# An antibody Fv against a Streptococcus parauberis DUF465 protein

The target, a DUF465 domain-containing protein: MNLLDRLKKANDKKSKNREIYIEKNRNSYLEELQELQANINQLKVAKNPSTTRLSILKKRKDRVENILNHDI

The starting Fv: VH: QVQLVQSGAEVKKPGSSVKVSCKASGGDFSSSSTSWVRQAPGQGLEYLGWILPSAGSTKYNEKFKGRVTITADKSTSTAYMELSSLRSEDTAVYYCARKQRSEDEESETKSYWGQGTMVTVSS VL: DVVMTQSPLSLPVTLGQPASISCRSSQSLLDDDGEQLLYWFQQRPGQSPRRLIYKAHNRASGVPDRFSGSGSGTDFTLKISRVEAEDVGVYYCMQSINQPLTFGQGTKLEIK

Co-folded model of the target and the binder:
């Protein structure tokens, strides 16, 4: 097995380990999404909602959703 | 192990709405996403959106600009896709698809597709 | 939207011969974690699509080893080392780097 084959094999293993990590932590990600949505909803009905904080919450929510749903 | 069964074919008039169901058996419905993809006759695949029921999260392809609504009923393990203001261009087979994690932590997450639902929009 | 361009769109192949399908994206499919978010699907006549390759290089469960994926960045290839009769159908690439998920136009593989 040459160097290129060994590097490819190591990269494939890293990809598999990342998928395993995400699935082991799926419930934690789902809880975070629920909390993010609750915080977004509270901010939307506040008297003086911070547009900066709303943007930060929405960006984090999008990131977590992408982590959980990266393909079909 | 996981099976997705979709509702039957529909014939609709322009301007009306259609709601396609996708019932999942096996797996953990709430914690995995369901995606919707359509295919016009003789054409390629087009993504509509997805839902993650436990988080209440949805994403939609903005091409449809609020004409698509994706929902889920956790008690029946069923996802729904509703398309409103139908046009002849919406004539297509509509598919649901789900990723479901195997209980074996070292196995890949598997991908499952429903059998498809033909929606025909005709005057 | 990320545009996915496949070539060829029609691919007649003699049984037992290799086949190669190209997919090019309008932007890099490499994510922050070093993963290539490119996927290949097969749709046999009259059937639902099925996933063949995920993250550019990985065969999905139950996919024969005559199928392989390669490529990175914006250029990707699906190869079939020896085409069999059951391989007739349409092959699609898909990206998941940005919403909405988008597919290539499809490549129709036929036995000549």

The site covers a helical stretch from about K8 to Q34, a helical face around D62 and E65, and the C-terminal tail, N69 to I72. It is mostly charged, with nonpolar surface at L30, L33 and I72. Binder residues carry HC or LC for the heavy or light chain and are numbered sequentially along each; unprefixed residues belong to the target. All structures and outcomes here are computed predictions, with no binding measured.

## Around the target's tail

The first candidate is LC S96->F in CDR-L3, where the serine hydrogen-bonds to the backbone of H70. Carrying it, the Fv is predicted to bind worse than the start. The complex cannot be placed reliably, so the ring's contacts are unknown, but phenylalanine has no hydroxyl for that bond, which may be the cost.

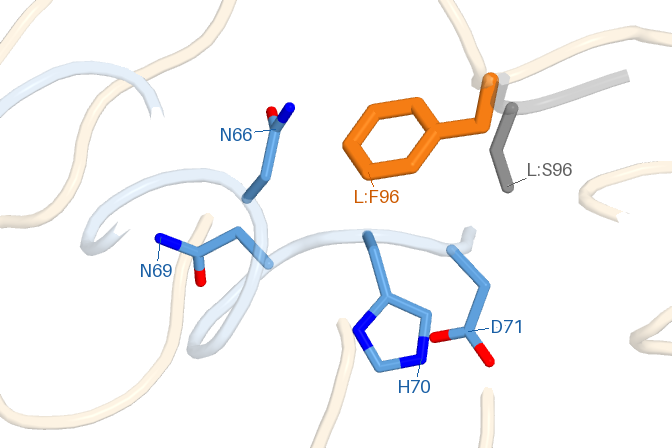
LC S96->F beside N66, N69, H70 and D71, with the old side chain gray, the new one orange and target residues blue. Each close-up shows one of several predicted models, with close polar atoms joined by dashes; some don't hold up in repeat predictions, and the text doesn't count them.

HC A97->D/HC E106->D changes two CDR-H3 residues that only graze I72 and K16, respectively. The predicted verdict is an impaired binder, again without a trustworthy pose. A carboxylate beside the nonpolar side chain of I72 seems the likelier culprit, though the substitutions are not separated. The start remains the running best.

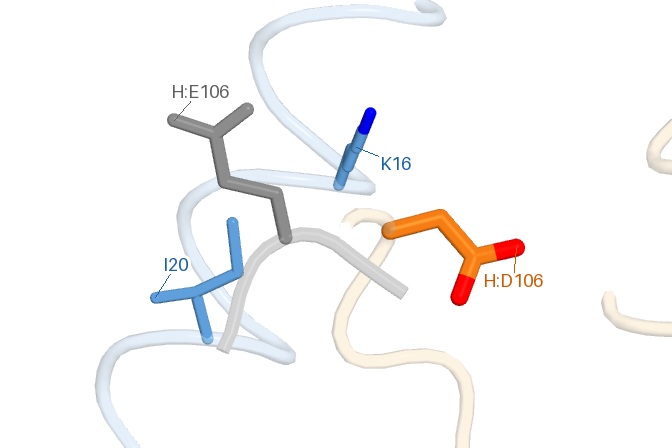
HC E106->D near K16 and I20, with the variant laid onto the earlier design's pose.

HC S35->W replaces a small CDR-H1 residue that rests against I72. Predicted binding improves, and this becomes the running best. The indole spans N69, D71 and I72, while LC M94 and LC L101 lose their contact with I72 and LC Y39 settles against H70. The larger side chain probably fills space around the tail that serine leaves empty.

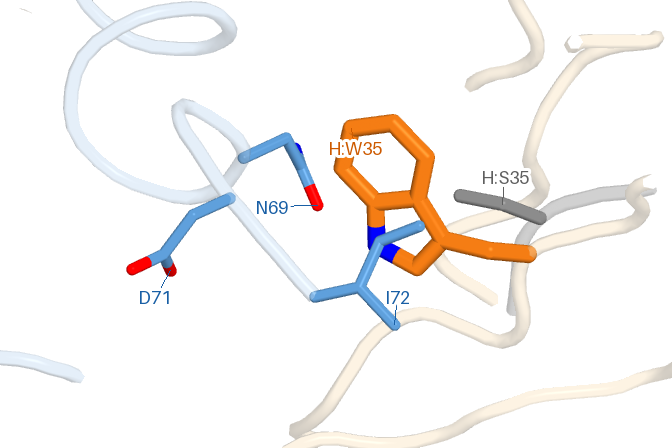
HC S35->W with N69, D71 and I72.

## Along the helix from S15 to Q34

Nearby in CDR-H1, HC S32->Y alters a serine that scarcely reaches R26. The substitution likely favors complex formation and is carried forward. Tyrosine lies against E23 and R26 and hydrogen-bonds to E23, while HC R101 loses its hold on that glutamate. A ring tipped with a hydroxyl seems well suited here, covering the aliphatic stems of charged residues and offering a polar partner too.

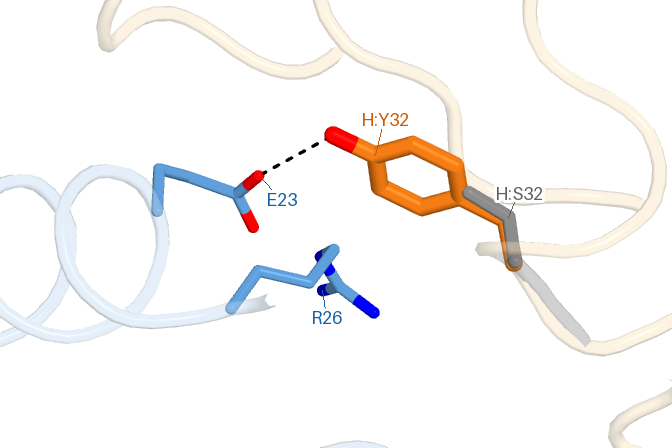
HC S32->Y with E23 and R26.

HC Y32->D/LC H57->K exchanges that tyrosine, along with a CDR-L2 histidine resting on K8. The pair is predicted to be strongly detrimental to binding. The aspartate forms a salt bridge with R26 but gives up the ring's packing and the bond to E23, and the lysine finds no steady partner. The new charge pair apparently cannot repay these losses, though either site could account for much of the damage.

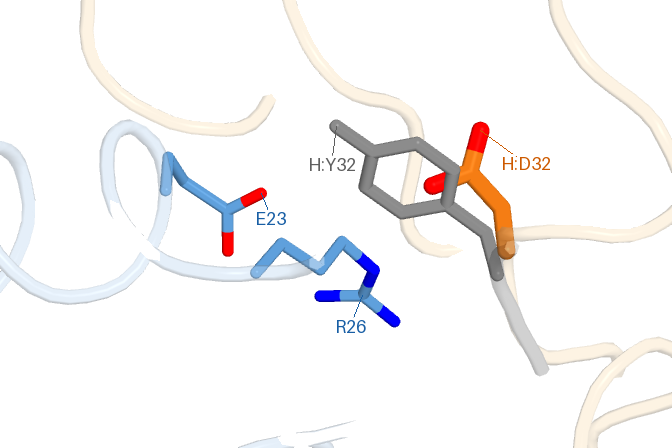
HC Y32->D with E23 and R26.

In HC L52->T/LC Y39->D, the CDR-H2 leucine starts out against L30, and the CDR-L1 tyrosine against H70 and D71. With both substitutions, the Fv is expected to bind far worse than the running best. The shorter replacements make only glancing contact, and HC S54 loses its bond to Q34. Removing packing from helix and tail together plausibly explains the size of the drop.

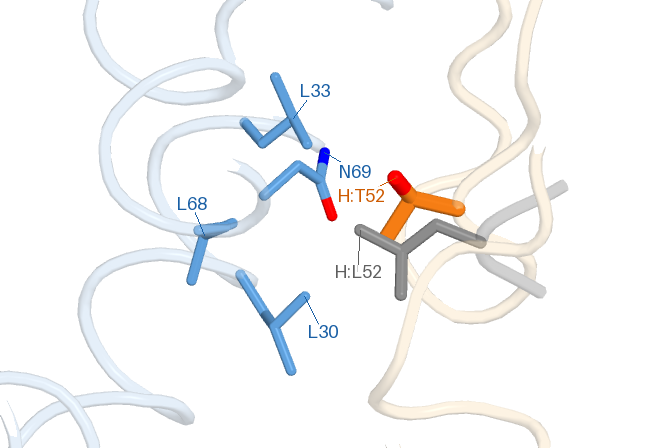
HC L52->T among L30, L33, L68 and N69.

HC S54->H changes the CDR-H2 serine that bonds to Q34 through the backbone. Modelled binding is essentially unchanged, so serine stays. Histidine keeps the bond and adds packing against L30 and Q34. A backbone interaction can reasonably survive a new side chain, but the contacts do not explain why the added packing brings nothing.

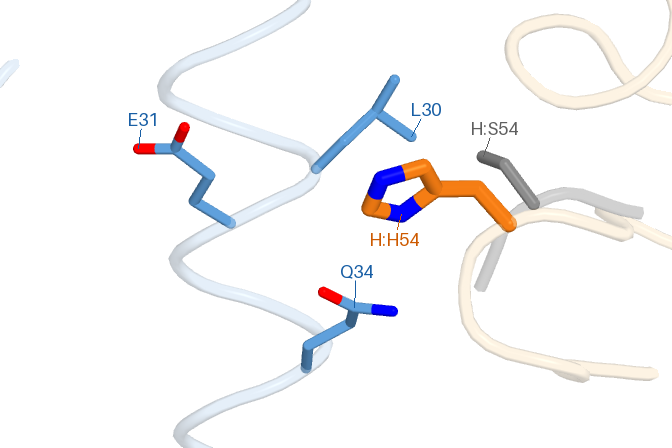
HC S54->H with L30, E31 and Q34.

HC A55->V/LC E35->D acts at both ends of this stretch. The CDR-H2 alanine touches L33; the CDR-L1 glutamate lies against S15 and R18, with a hydrogen bond to the first and a salt bridge to the second. Together the substitutions likely favor the complex, and both join the running best. Valine stays on L33, and aspartate keeps the polar interactions with less packing, while LC K55 and LC H57 come to rest on E19 and D12. A fuller hydrophobic contact or a closer approach of the light chain could be responsible, but neither substitution is tested alone.

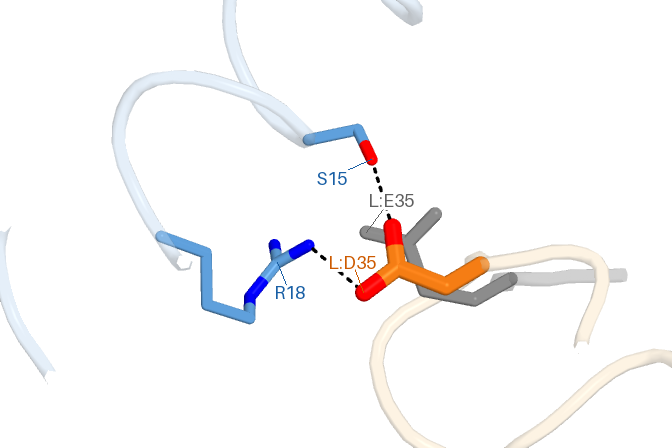
LC E35->D with S15 and R18.

HC R101->Q replaces a CDR-H3 arginine that, in the running best, again lies on E23 and bonds to its backbone. The substitution is predicted to be neutral and is not kept. Glutamine retains the packing without the hydrogen bond, suggesting that neither that bond nor the positive charge contributes much.

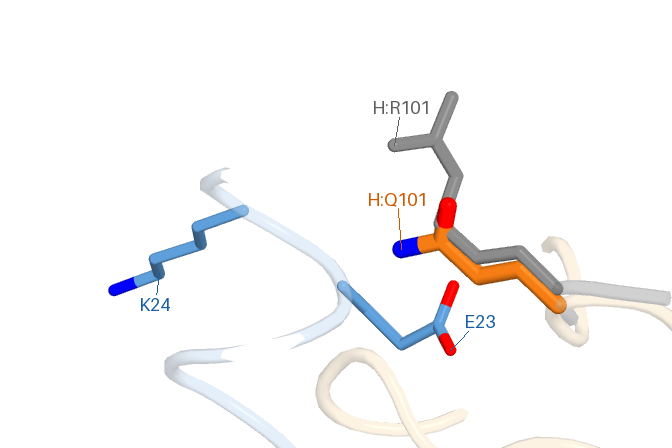
HC R101->Q with E23 and K24.

## CDR-L2, CDR-L3 and CDR-H2

LC N58->D alters a CDR-L2 residue at the very edge of contact with D12 and S15. In the prediction, this Fv binds like the running best, which keeps its asparagine. The new carboxylate sits close to D12, but the repulsion seems cheap, perhaps because water screens charges at the rim.

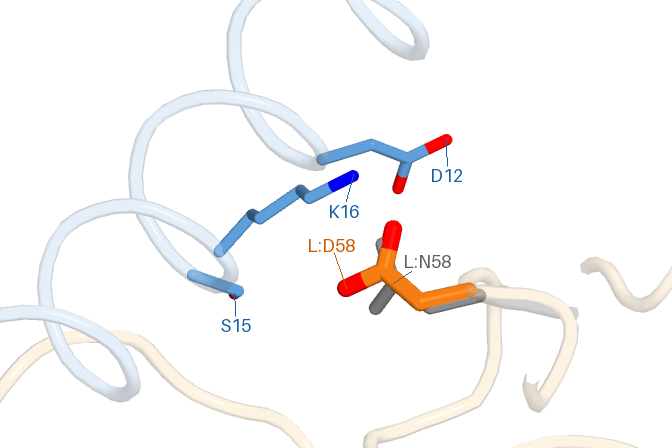
LC N58->D near D12, S15 and K16.

HC S54->N/LC S96->F replaces the serine bonded to Q34 and the one that now both touches H70 and bonds to its backbone. The computed verdict is an impaired binder. Asparagine bonds to Q34 and touches L30. Phenylalanine contacts N69, H70 and D71, but the bond to H70 disappears, as does the packing of HC W35 on D71 and LC Y39 on H70. Since LC S96->F is also unfavorable alone, it is the likelier cause, trading a hydrogen bond for bulk that may disturb its neighbors.

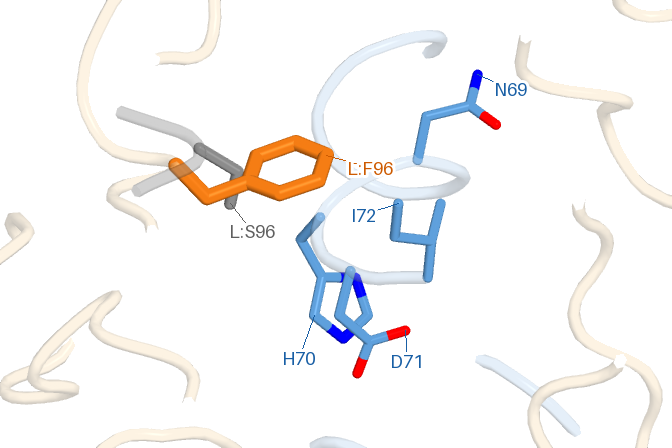
LC S96->F with N69, H70, D71 and I72.

LC K55->N concerns a CDR-L2 lysine that touches E19 and H70 and forms a salt bridge with E19, yet sits near the positive R18. Predicted binding is about the same, and lysine stays. Asparagine exchanges all of this for a hydrogen bond to S15. Lost attraction and relieved repulsion may roughly cancel.

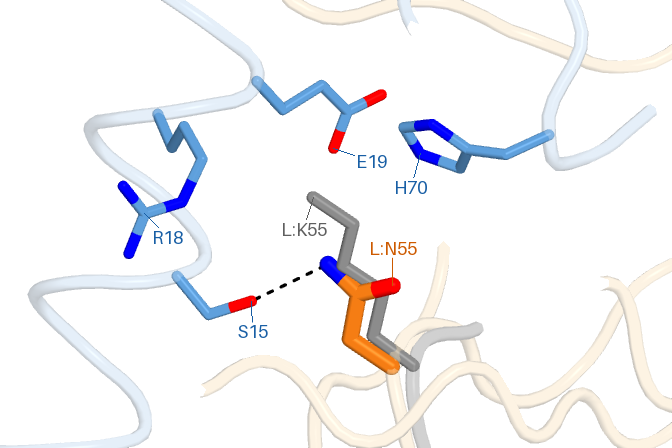
LC K55->N with S15, R18, E19 and H70.

HC S57->K replaces a CDR-H2 serine hydrogen-bonded to E65. It likely disfavors complex formation. The lysine lies along E65 but also approaches K61; meanwhile HC K59 loses its salt bridges to D62 and E65, and HC W50 comes off E65. Although the patch is acidic, another long cation appears to upset the pairing already there.

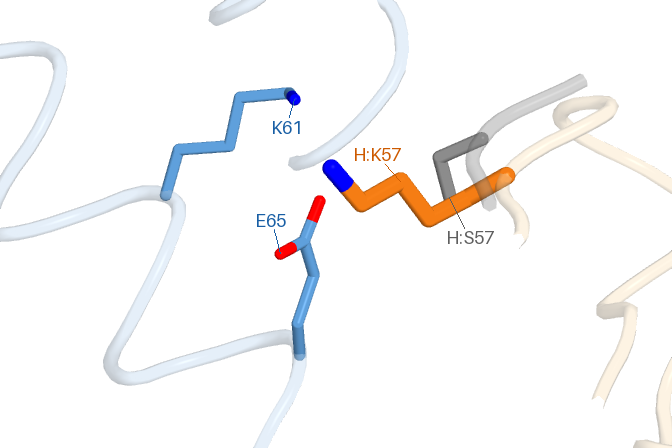
HC S57->K with K61 and E65.

## CDR-H1 and CDR-L1

HC Y32->W/LC D33->Y changes the tyrosine on E23 and R26, plus an aspartate that lies against R18 and makes a backbone hydrogen bond with it. The combination is predicted to be detrimental. Tryptophan preserves the packing but lacks the bond to E23, while the new tyrosine stays on R18, loses the backbone bond and bonds to R63. This fits a role for the hydroxyl of HC Y32, although the light-chain substitution could equally be responsible.

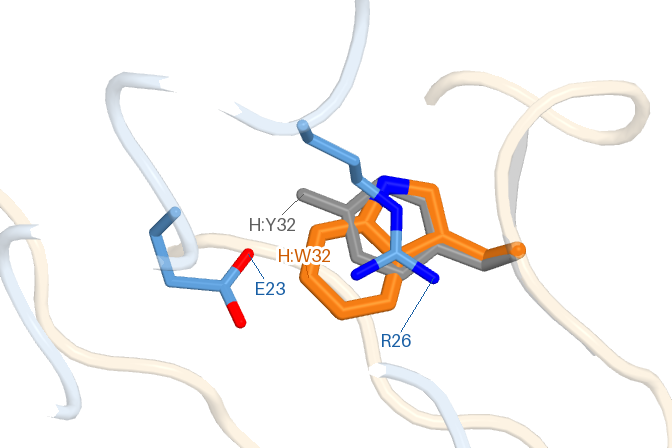
HC Y32->W with E23 and R26.

HC S31->K alters a serine whose contact is a backbone hydrogen bond with R26. The resulting Fv is expected to bind much like the running best and is set aside. Lysine keeps that bond, adds one to N27 and reaches L30, but HC Y32 no longer packs against E23, which may offset the gains.

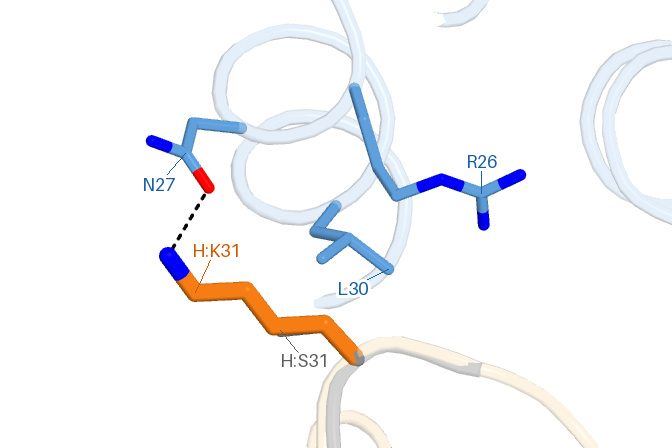
HC S31->K with R26, N27 and L30.

LC D32->Q neutralizes an aspartate paired with R63. The prediction is an equivalent binder, so aspartate remains. Glutamine only brushes R63, and some packing by HC Y32 and LC K55 lapses as well. The salt bridge appears dispensable, as exposed ones often are.

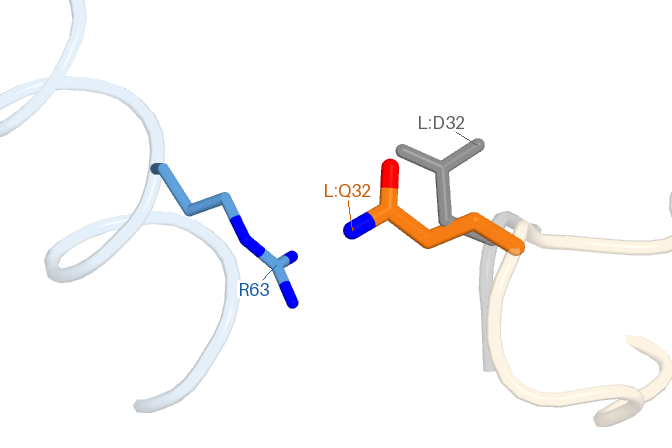
LC D32->Q with R63.

## The leucine patch and I72

HC L52->Y/LC Y54->K replaces the leucine on L30 and a framework tyrosine that skims K16, E19 and D71. Modelled binding is impaired. The new tyrosine touches L30 and L68 and bonds to R26, whereas the lysine hardly reaches D71, and neighboring LC K55 and LC H57 lose their packing on E19 and D12. Loosening of CDR-L2 may outweigh the heavy chain's new contacts, but the two effects cannot be separated.

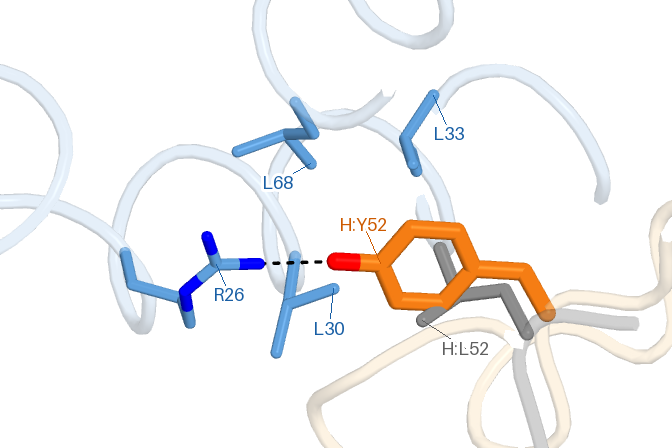
HC L52->Y among R26, L30, L33 and L68.

HC S111->W enlarges a CDR-H3 serine in marginal contact with I72. The substitution likely disfavors the complex and is not retained. The indole does pack against I72, but HC W35 loses contact with D71 and HC W50 with N69. Another large ring here probably competes with those already holding the tail.

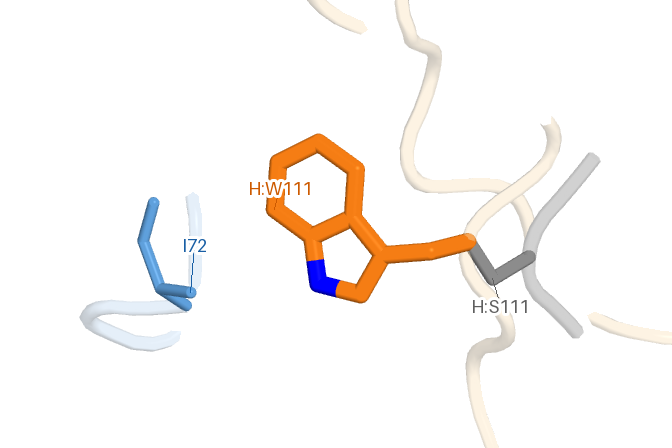
HC S111->W with I72.

## The interface as a whole

The best design overall carries HC S32->Y/HC S35->W/HC A55->V/LC E35->D. It is predicted to bind far better than the start, with moderate confidence in the modelled interface.

Its sequences: VH: QVQLVQSGAEVKKPGSSVKVSCKASGGDFSSYSTWWVRQAPGQGLEYLGWILPSVGSTKYNEKFKGRVTITADKSTSTAYMELSSLRSEDTAVYYCARKQRSEDEESETKSYWGQGTMVTVSS VL: DVVMTQSPLSLPVTLGQPASISCRSSQSLLDDDGDQLLYWFQQRPGQSPRRLIYKAHNRASGVPDRFSGSGSGTDFTLKISRVEAEDVGVYYCMQSINQPLTFGQGTKLEIK

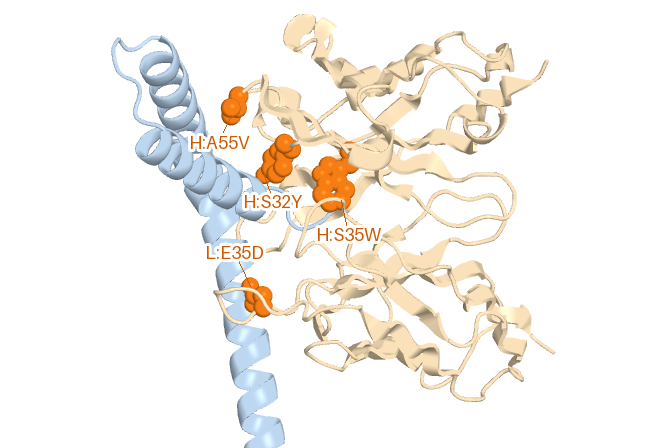
The final complex, with the target pale blue, the binder pale orange and side chains that differ from the start as orange spheres.

The predictions most clearly favor two aromatics in CDR-H1, each supported by a single substitution: HC W35 across N69, D71 and I72, and HC Y32 against E23 and R26, with its hydroxyl available to E23. They also favor small hydrogen-bonding side chains at LC S96, facing the H70 backbone, and HC S57, facing E65, where serine leaves HC K59 paired with D62 and E65.

Evidence from paired substitutions is less specific. It supports aliphatic HC L52 and HC V55 on L30 and L33, aromatic LC Y39 on H70 and D71, and the short acid LC D35 at S15 and R18. HC K99 and LC R51 supply positive charge to D71 in both the starting and final models, though neither is varied.

HC S31, HC S54, HC R101, LC D32, LC K55 and LC N58 each tolerate the replacement tried alone, so a contact gained or lost there need not change predicted binding. What the predictions advise against is bulk at LC S96 or HC S111, lysine at HC S57, trading the main packing residues for short polar ones and, more tentatively, an acid at HC A97 beside I72. Larger side chains seem to pay on this target where they fill free space and leave the surrounding grip largely intact.